Designing an antibody against a stress-response A/B barrel protein

The target was a stress-response A/B barrel domain-containing protein from Coprobacillaceae, possibly a single domain of it. Its site was a helical surface mixing charged and hydrophobic side chains, beside an acidic loop.

Target sequence: MKHIIMVKFKDDIDNIDEIIDEIEVLFNKSVSIQGVSKVEIHQNIIHLPKRYDLMIVINMEKNSLLYFDNSDIHHIWKEKYGKYLSSKVIFDY

Starting antibody Fv: VH: QVQLQESGPGLVKPSETLSLTCSVSGASIKIDAWIWIRQPAGKGLEWIGRFLYLLRNKYNPSLRSRVTMSVDTSKNQFSLKLTSVTAADTAVYYCARLFETPSTRTYIDYWGQGTLVTVSS VL: DIQMTQSPATLSASVGDRVSITCRASQSIKKYLAWYQQKPGKAPKLLIYKASTLQSGVPSRFSGSGSGSEFTLTISSLQPDDFAIYYCQQYYSYPWTFGQGTKVEIK

All structures and effects on binding came from computational prediction, not laboratory measurement. Numbering runs sequentially along each chain. Antibody residues are labelled heavy or light, and unlabelled residues belong to the target. The starting design served as the first lead.

1. The variant carrying heavy isoleucine 31 to methionine and heavy leucine 54 to phenylalanine was predicted to underperform the current lead by far. Heavy Met31 lost the isoleucine's packing on His75 and backbone hydrogen bond to Lys80. Heavy Phe54 left Asp72 for Glu22, Leu26, Lys29 and Tyr81, while heavy Tyr53 also lost Asp72. The ring may have crowded its neighbours.

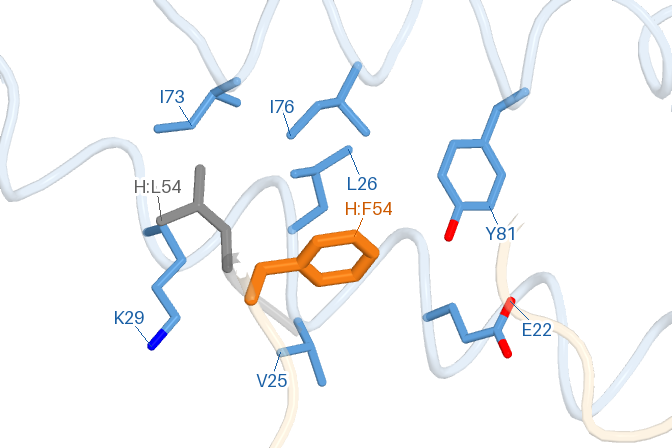
Heavy leucine 54 to phenylalanine near Leu26, Ile76 and Tyr81, with the old side chain gray, the new one orange and target residues blue. Only one of the repeated predictions is pictured each time, with dashes for its possible hydrogen bonds; a bond that most other predictions lack is treated as absent in the text.

2. With heavy threonine 101 to proline and heavy arginine 105 to aspartate, predicted binding weakened greatly. No reliable pose emerged. The threonine had contacted Lys80 and Tyr84, and the arginine had formed a salt bridge with Asp14. Proline restricts the backbone and aspartate could repel Asp14, so either might have been responsible.

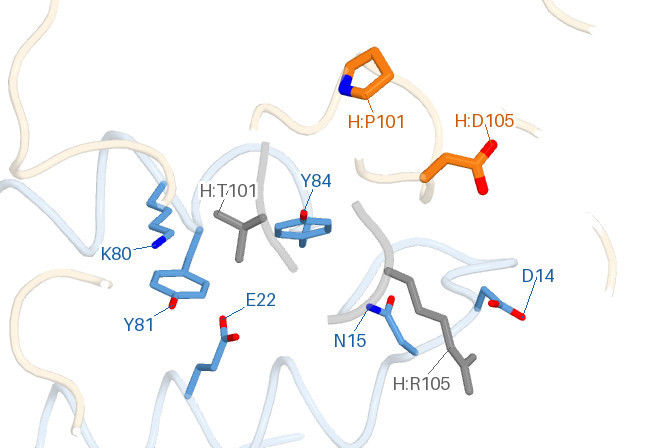
Heavy threonine 101 to proline and heavy arginine 105 to aspartate, overlaid on the earlier pose near Asp14, Lys80 and Tyr84.

3. Given heavy glutamate 100 to leucine and light lysine 30 to arginine, the antibody was expected to bind less strongly. Heavy Leu100 kept only a backbone hydrogen bond to Lys83, where glutamate had made a salt bridge. Light position 30 merely grazed Asp14 either way. An uncharged side chain perhaps suited these charged surroundings poorly.

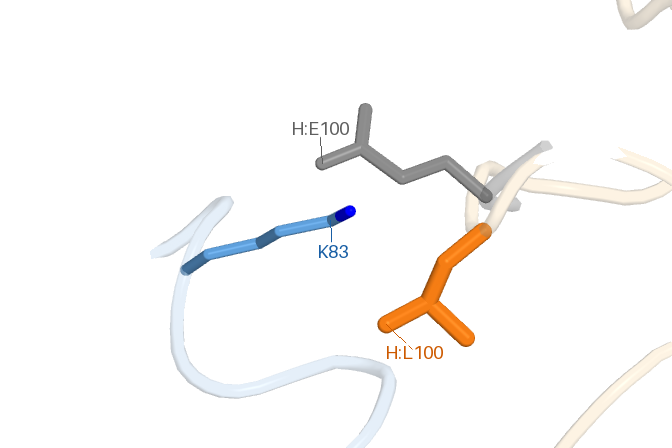
Heavy glutamate 100 to leucine beside Lys83.

4. Under heavy isoleucine 31 to tyrosine and heavy arginine 105 to histidine, the modelled interaction was strongly disfavoured. Heavy Tyr31 still packed on His75 and Ile76 but lost Glu79 and Lys80. Heavy His105, shorter and mostly neutral, gave up the Asp14 salt bridge, and heavy Thr101 and Thr104 lost hydrogen bonds.

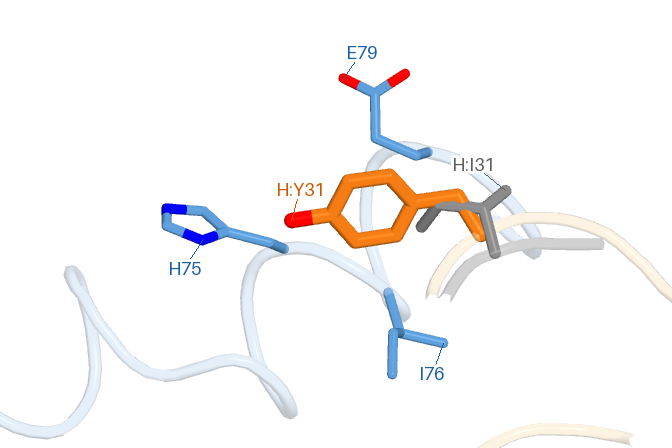
Heavy isoleucine 31 to tyrosine near His75, Ile76 and Glu79.

5. All told, heavy leucine 54 to phenylalanine on its own was predicted to bind more weakly. The ring touched more of the target, but the pose shifted, costing heavy Tyr53 its packing on Asp72, heavy Leu55 its packing on Leu26, and heavy Arg56 its salt bridge with Asp21. Extra bulk apparently came at the neighbours' expense.

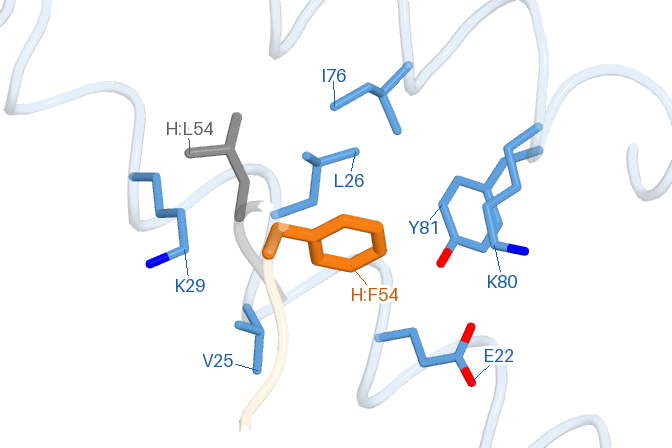
Heavy leucine 54 to phenylalanine among Leu26, Lys29, Ile76 and Tyr81.

6. With heavy arginine 56 to asparagine and heavy threonine 104 to histidine, the computed grip stayed about the same. Heavy Asn56 retained Val25 but lost the Asp21 salt bridge. Heavy His104 traded a hydrogen bond to Glu18 for ones to Glu22 and Tyr84, and packed on Ile19. Gains and losses may have cancelled, and the lead stood.

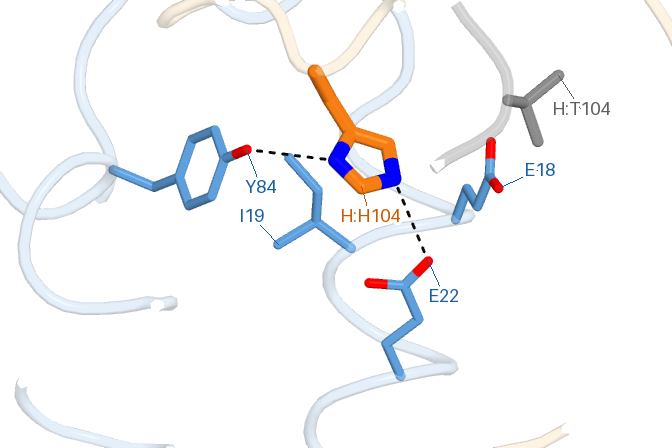
Heavy threonine 104 to histidine near Glu18, Ile19, Glu22 and Tyr84, with the old binder overlaid on the new pose.

7. Carrying heavy leucine 54 to isoleucine and heavy serine 103 to arginine, the antibody was predicted to underperform the current lead. Heavy Ile54, branched nearer its backbone, kept Ile76 but lost Asp72. Heavy Arg103 exchanged the serine's hydrogen bond to Glu22 for a main-chain one with Asp14. Neither change could be blamed separately.

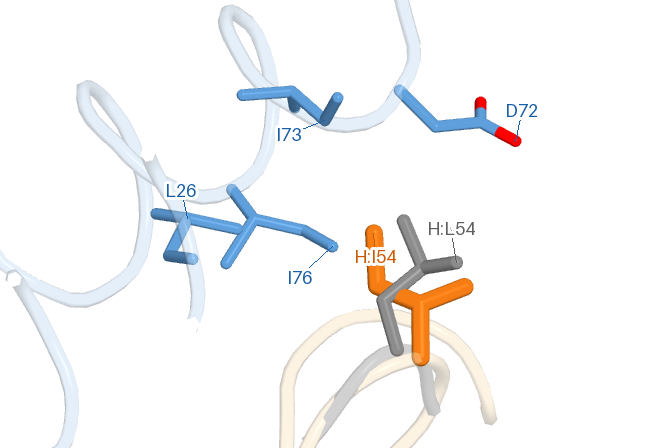
Heavy leucine 54 to isoleucine near Asp72 and Ile76.

8. With heavy leucine 52 to glutamine and heavy glutamate 100 to arginine, predicted binding improved, and both changes entered the current lead. The contacts did not explain this. Heavy position 52 remained marginal, while heavy Arg100 lost the Lys83 salt bridge and only brushed Lys80, Lys83 and Tyr84.

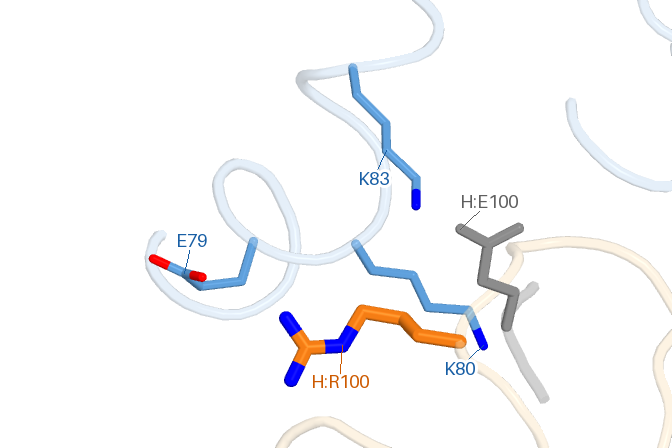
Heavy glutamate 100 to arginine near Glu79, Lys80 and Lys83.

9. After heavy glutamine 52 to tryptophan, the antibody was expected to bind far less strongly. Heavy Trp52 packed on Lys80, which glutamine had scarcely reached. No lost contact accounted for the drop, though a large ring may have fitted this polar spot badly.

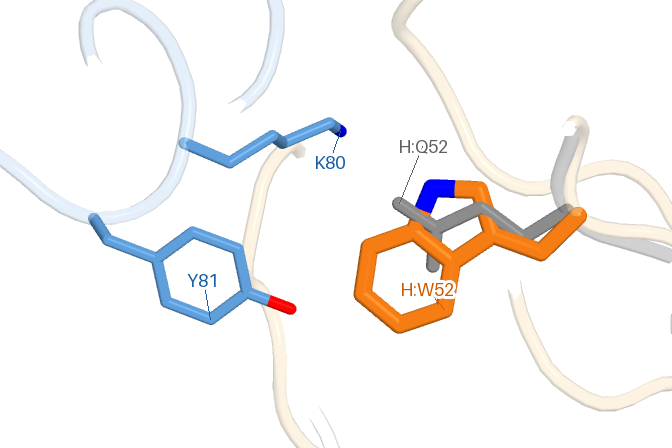
Heavy glutamine 52 to tryptophan beside Lys80 and Tyr81.

10. Under heavy arginine 56 to asparagine and heavy phenylalanine 99 to lysine, the modelled interaction was disfavoured. The Asp21 salt bridge disappeared again. Heavy position 99 made no stable contact either way, but heavy Pro102 lost its packing on Tyr84 and light Tyr32 its packing on Asp14, suggesting an indirect disturbance of the loops.

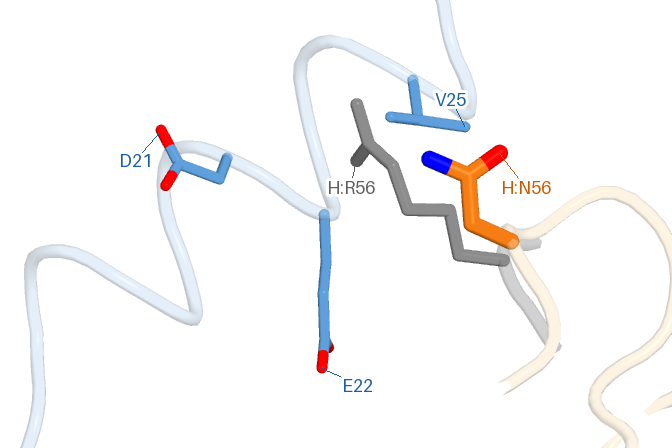
Heavy arginine 56 to asparagine near Asp21 and Val25.

11. Overall, the variant with heavy tyrosine 53 to arginine and heavy leucine 54 to tyrosine was predicted to bind much more weakly. It had no dependable pose. The original pair had covered Leu26, Asp72 and Ile76, with a hydrogen bond from heavy Tyr53 to Asp72. More polar replacements probably matched this largely hydrophobic patch poorly.

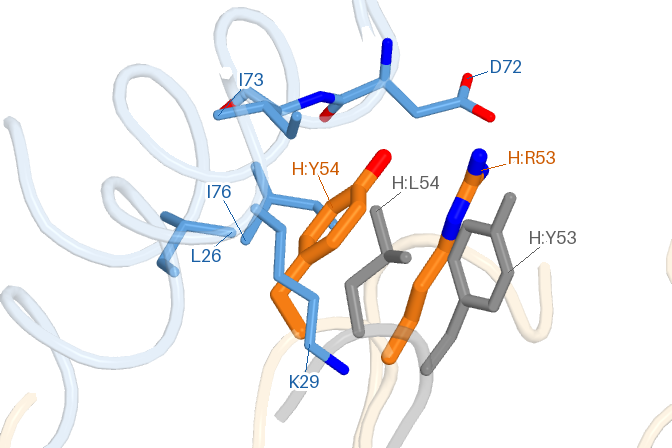
Heavy tyrosine 53 to arginine and heavy leucine 54 to tyrosine, overlaid on the earlier pose near Leu26, Asp72 and Ile76.

12. With heavy threonine 104 to serine, the computed grip was about the same, and the change was not kept. The threonine had no stable contact in the current lead, whereas serine hydrogen-bonded to Asn15 and Glu18. Such bonds may gain little when they simply replace bonds to water.

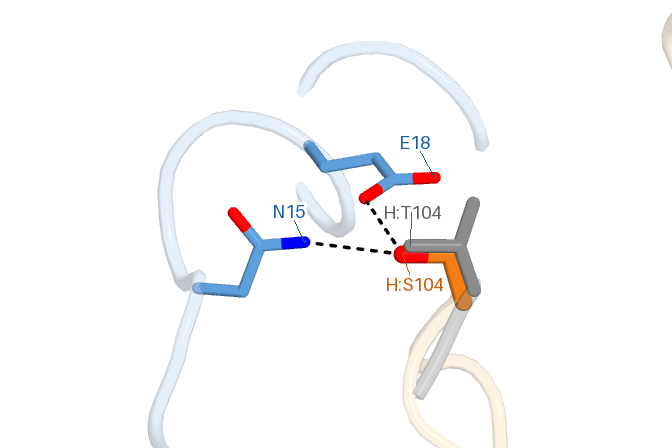
Heavy threonine 104 to serine beside Asn15 and Glu18.

13. The variant bearing heavy glutamine 52 to arginine and heavy threonine 104 to phenylalanine was predicted to fall far short of the current lead. Heavy Arg52 gained a salt bridge with Glu22 but sat near the like charge of Lys80. Heavy Phe104 packed on Glu18, while heavy Arg105 and light Tyr32 both let go of Asp14, plausibly a costly loss.

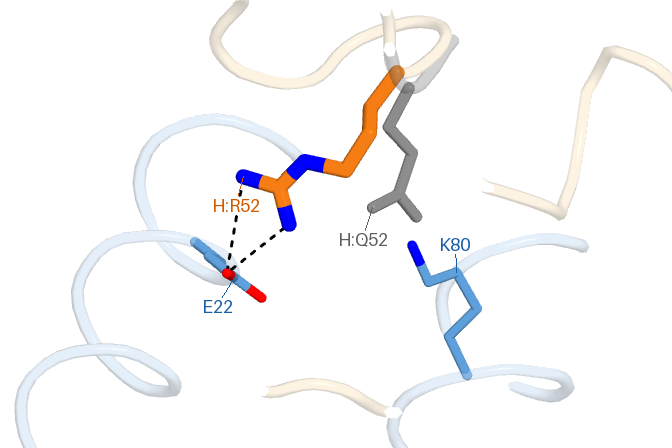
Heavy glutamine 52 to arginine near Glu22 and Lys80.

14. With heavy serine 103 to arginine alone, predicted binding improved, giving a new lead. The serine had by now no stable contact, and arginine lightly touched Asp12 and Asp14, where positive charge was probably welcome. Heavy Arg50 gained a salt bridge with Glu18, and heavy Ile31 a backbone hydrogen bond to Lys80. The different result in variant 7 may have reflected its partner change or the earlier background.

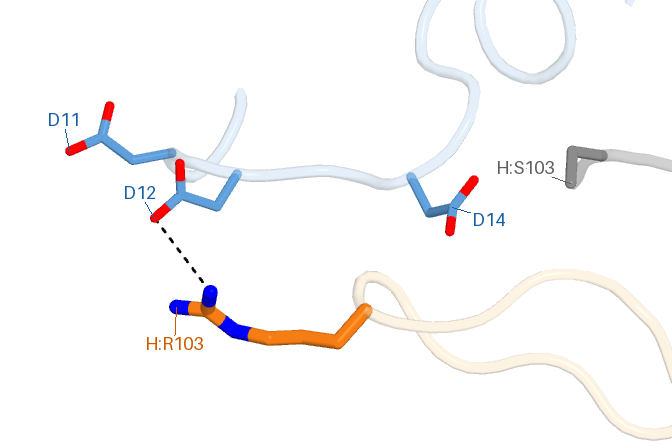
Heavy serine 103 to arginine near Asp11, Asp12 and Asp14, with the old binder overlaid on the new pose.

15. Given heavy lysine 30 to isoleucine and heavy leucine 55 to phenylalanine, the antibody was expected to bind far less strongly. Heavy Ile30 could not keep the salt bridge with Asp72, and heavy Phe55 lost the leucine's packing on Leu26. Salt bridges to Glu18 and Asp21 also vanished, suggesting that the disruption had spread.

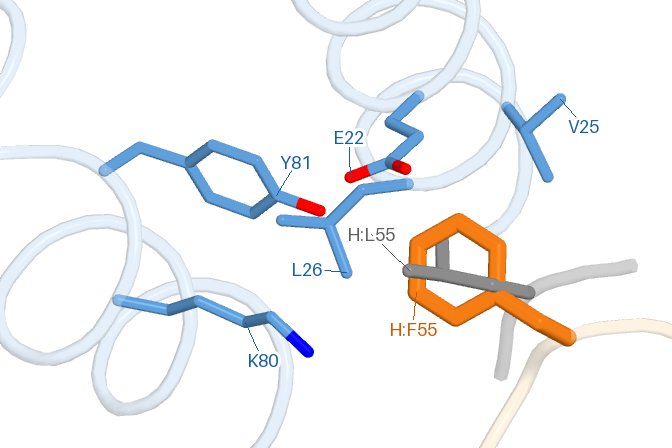
Heavy leucine 55 to phenylalanine near Glu22, Val25 and Leu26.

16. Under heavy arginine 100 to glutamate, the modelled interaction was strongly disfavoured. In the current lead, the arginine packed on Ile19 and formed a salt bridge with Glu22, despite lying near Lys80. Glutamate paired with Lys80 instead, lost Ile19 and faced the like charge of Glu22. This isolated reversal suggested that complementing Glu22 mattered more here.

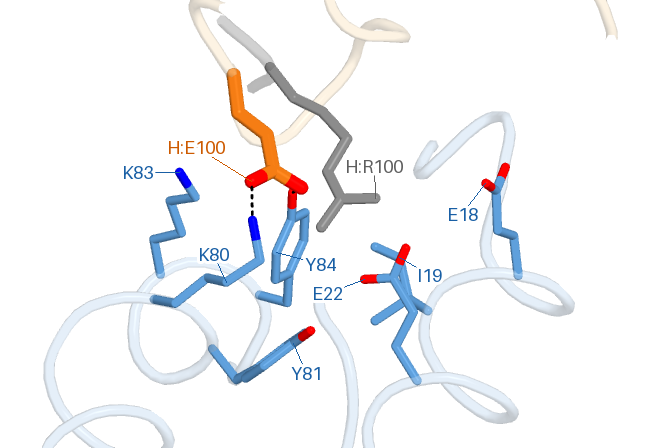
Heavy arginine 100 to glutamate among Ile19, Glu22, Lys80 and Tyr84.

17. All told, the variant with heavy alanine 33 to aspartate and light tyrosine 92 to asparagine was predicted to bind more strongly, and both changes joined the lead. Heavy Asp33 formed a salt bridge with Lys80 where alanine had made no stable contact, and heavy Gln52 gained a hydrogen bond to Glu22. Light position 92 had no steady contact either way, but its contribution was not separated.

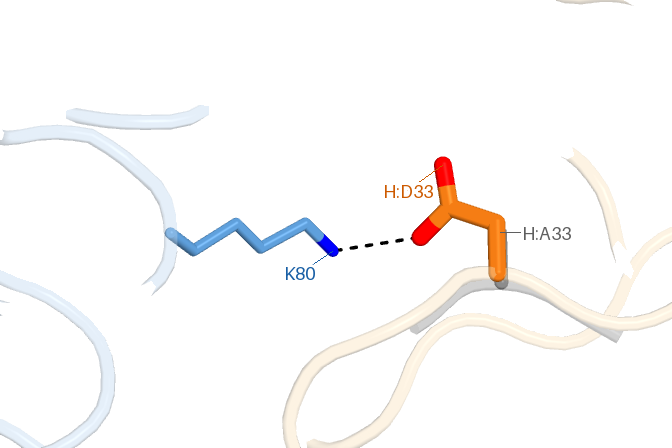
Heavy alanine 33 to aspartate beside Lys80.

18. With heavy glutamine 52 to histidine and heavy arginine 105 to proline, the computed grip was worse. Heavy His52 packed on Ile76 in place of the hydrogen bond to Glu22. Heavy Pro105 still touched Asp14 but had no charge to pair with it. Packing seemingly failed to replace these polar links.

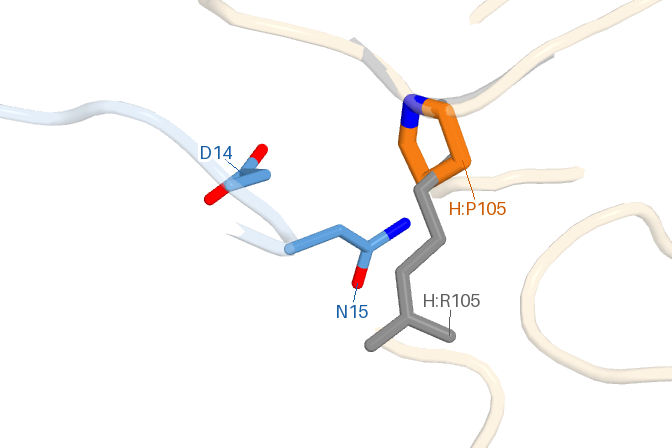
Heavy arginine 105 to proline near Asp14 and Asn15.

Variant 17 was the best design, with a confidently modelled interface and far better predicted binding than the start. It had acquired heavy Asp33, Gln52, Arg100 and Arg103, and light Asn92.

Final sequence: VH: QVQLQESGPGLVKPSETLSLTCSVSGASIKIDDWIWIRQPAGKGLEWIGRFQYLLRNKYNPSLRSRVTMSVDTSKNQFSLKLTSVTAADTAVYYCARLFRTPRTRTYIDYWGQGTLVTVSS VL: DIQMTQSPATLSASVGDRVSITCRASQSIKKYLAWYQQKPGKAPKLLIYKASTLQSGVPSRFSGSGSGSEFTLTISSLQPDDFAIYYCQQYNSYPWTFGQGTKVEIK

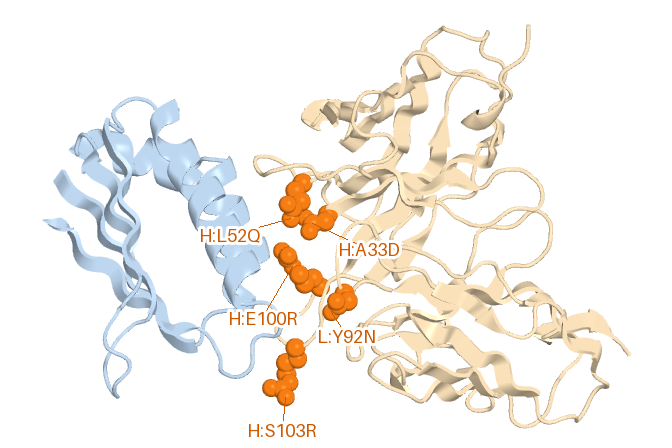
The final complex, with the target pale blue, the binder pale orange and side chains differing from the start as orange spheres.

The predictions favoured a close-fitting hydrophobic centre: heavy Ile31, Tyr53 and Leu54 on Ile76, and heavy Leu54 and Leu55 on Leu26. Around it they favoured complementary charge. In the final model, heavy Lys30 met Asp72, heavy Arg50 met Glu18, heavy Arg56 met Asp21, heavy Arg103 met Asp12, and heavy Arg105 met Asp14 alongside light Tyr32. Glu22 took heavy Arg100 and the neutral, polar heavy Gln52, while Lys80 took heavy Asp33. Among these pairings, single changes supported only the arginines at heavy 100 and 103.

The predictions argued against large rings at heavy 52 and 54, negative charge at heavy 100 and, less certainly because the changes came in pairs, replacing heavy Ile31 or Arg105. They favoured preserving neighbouring contacts over simply touching more of the target.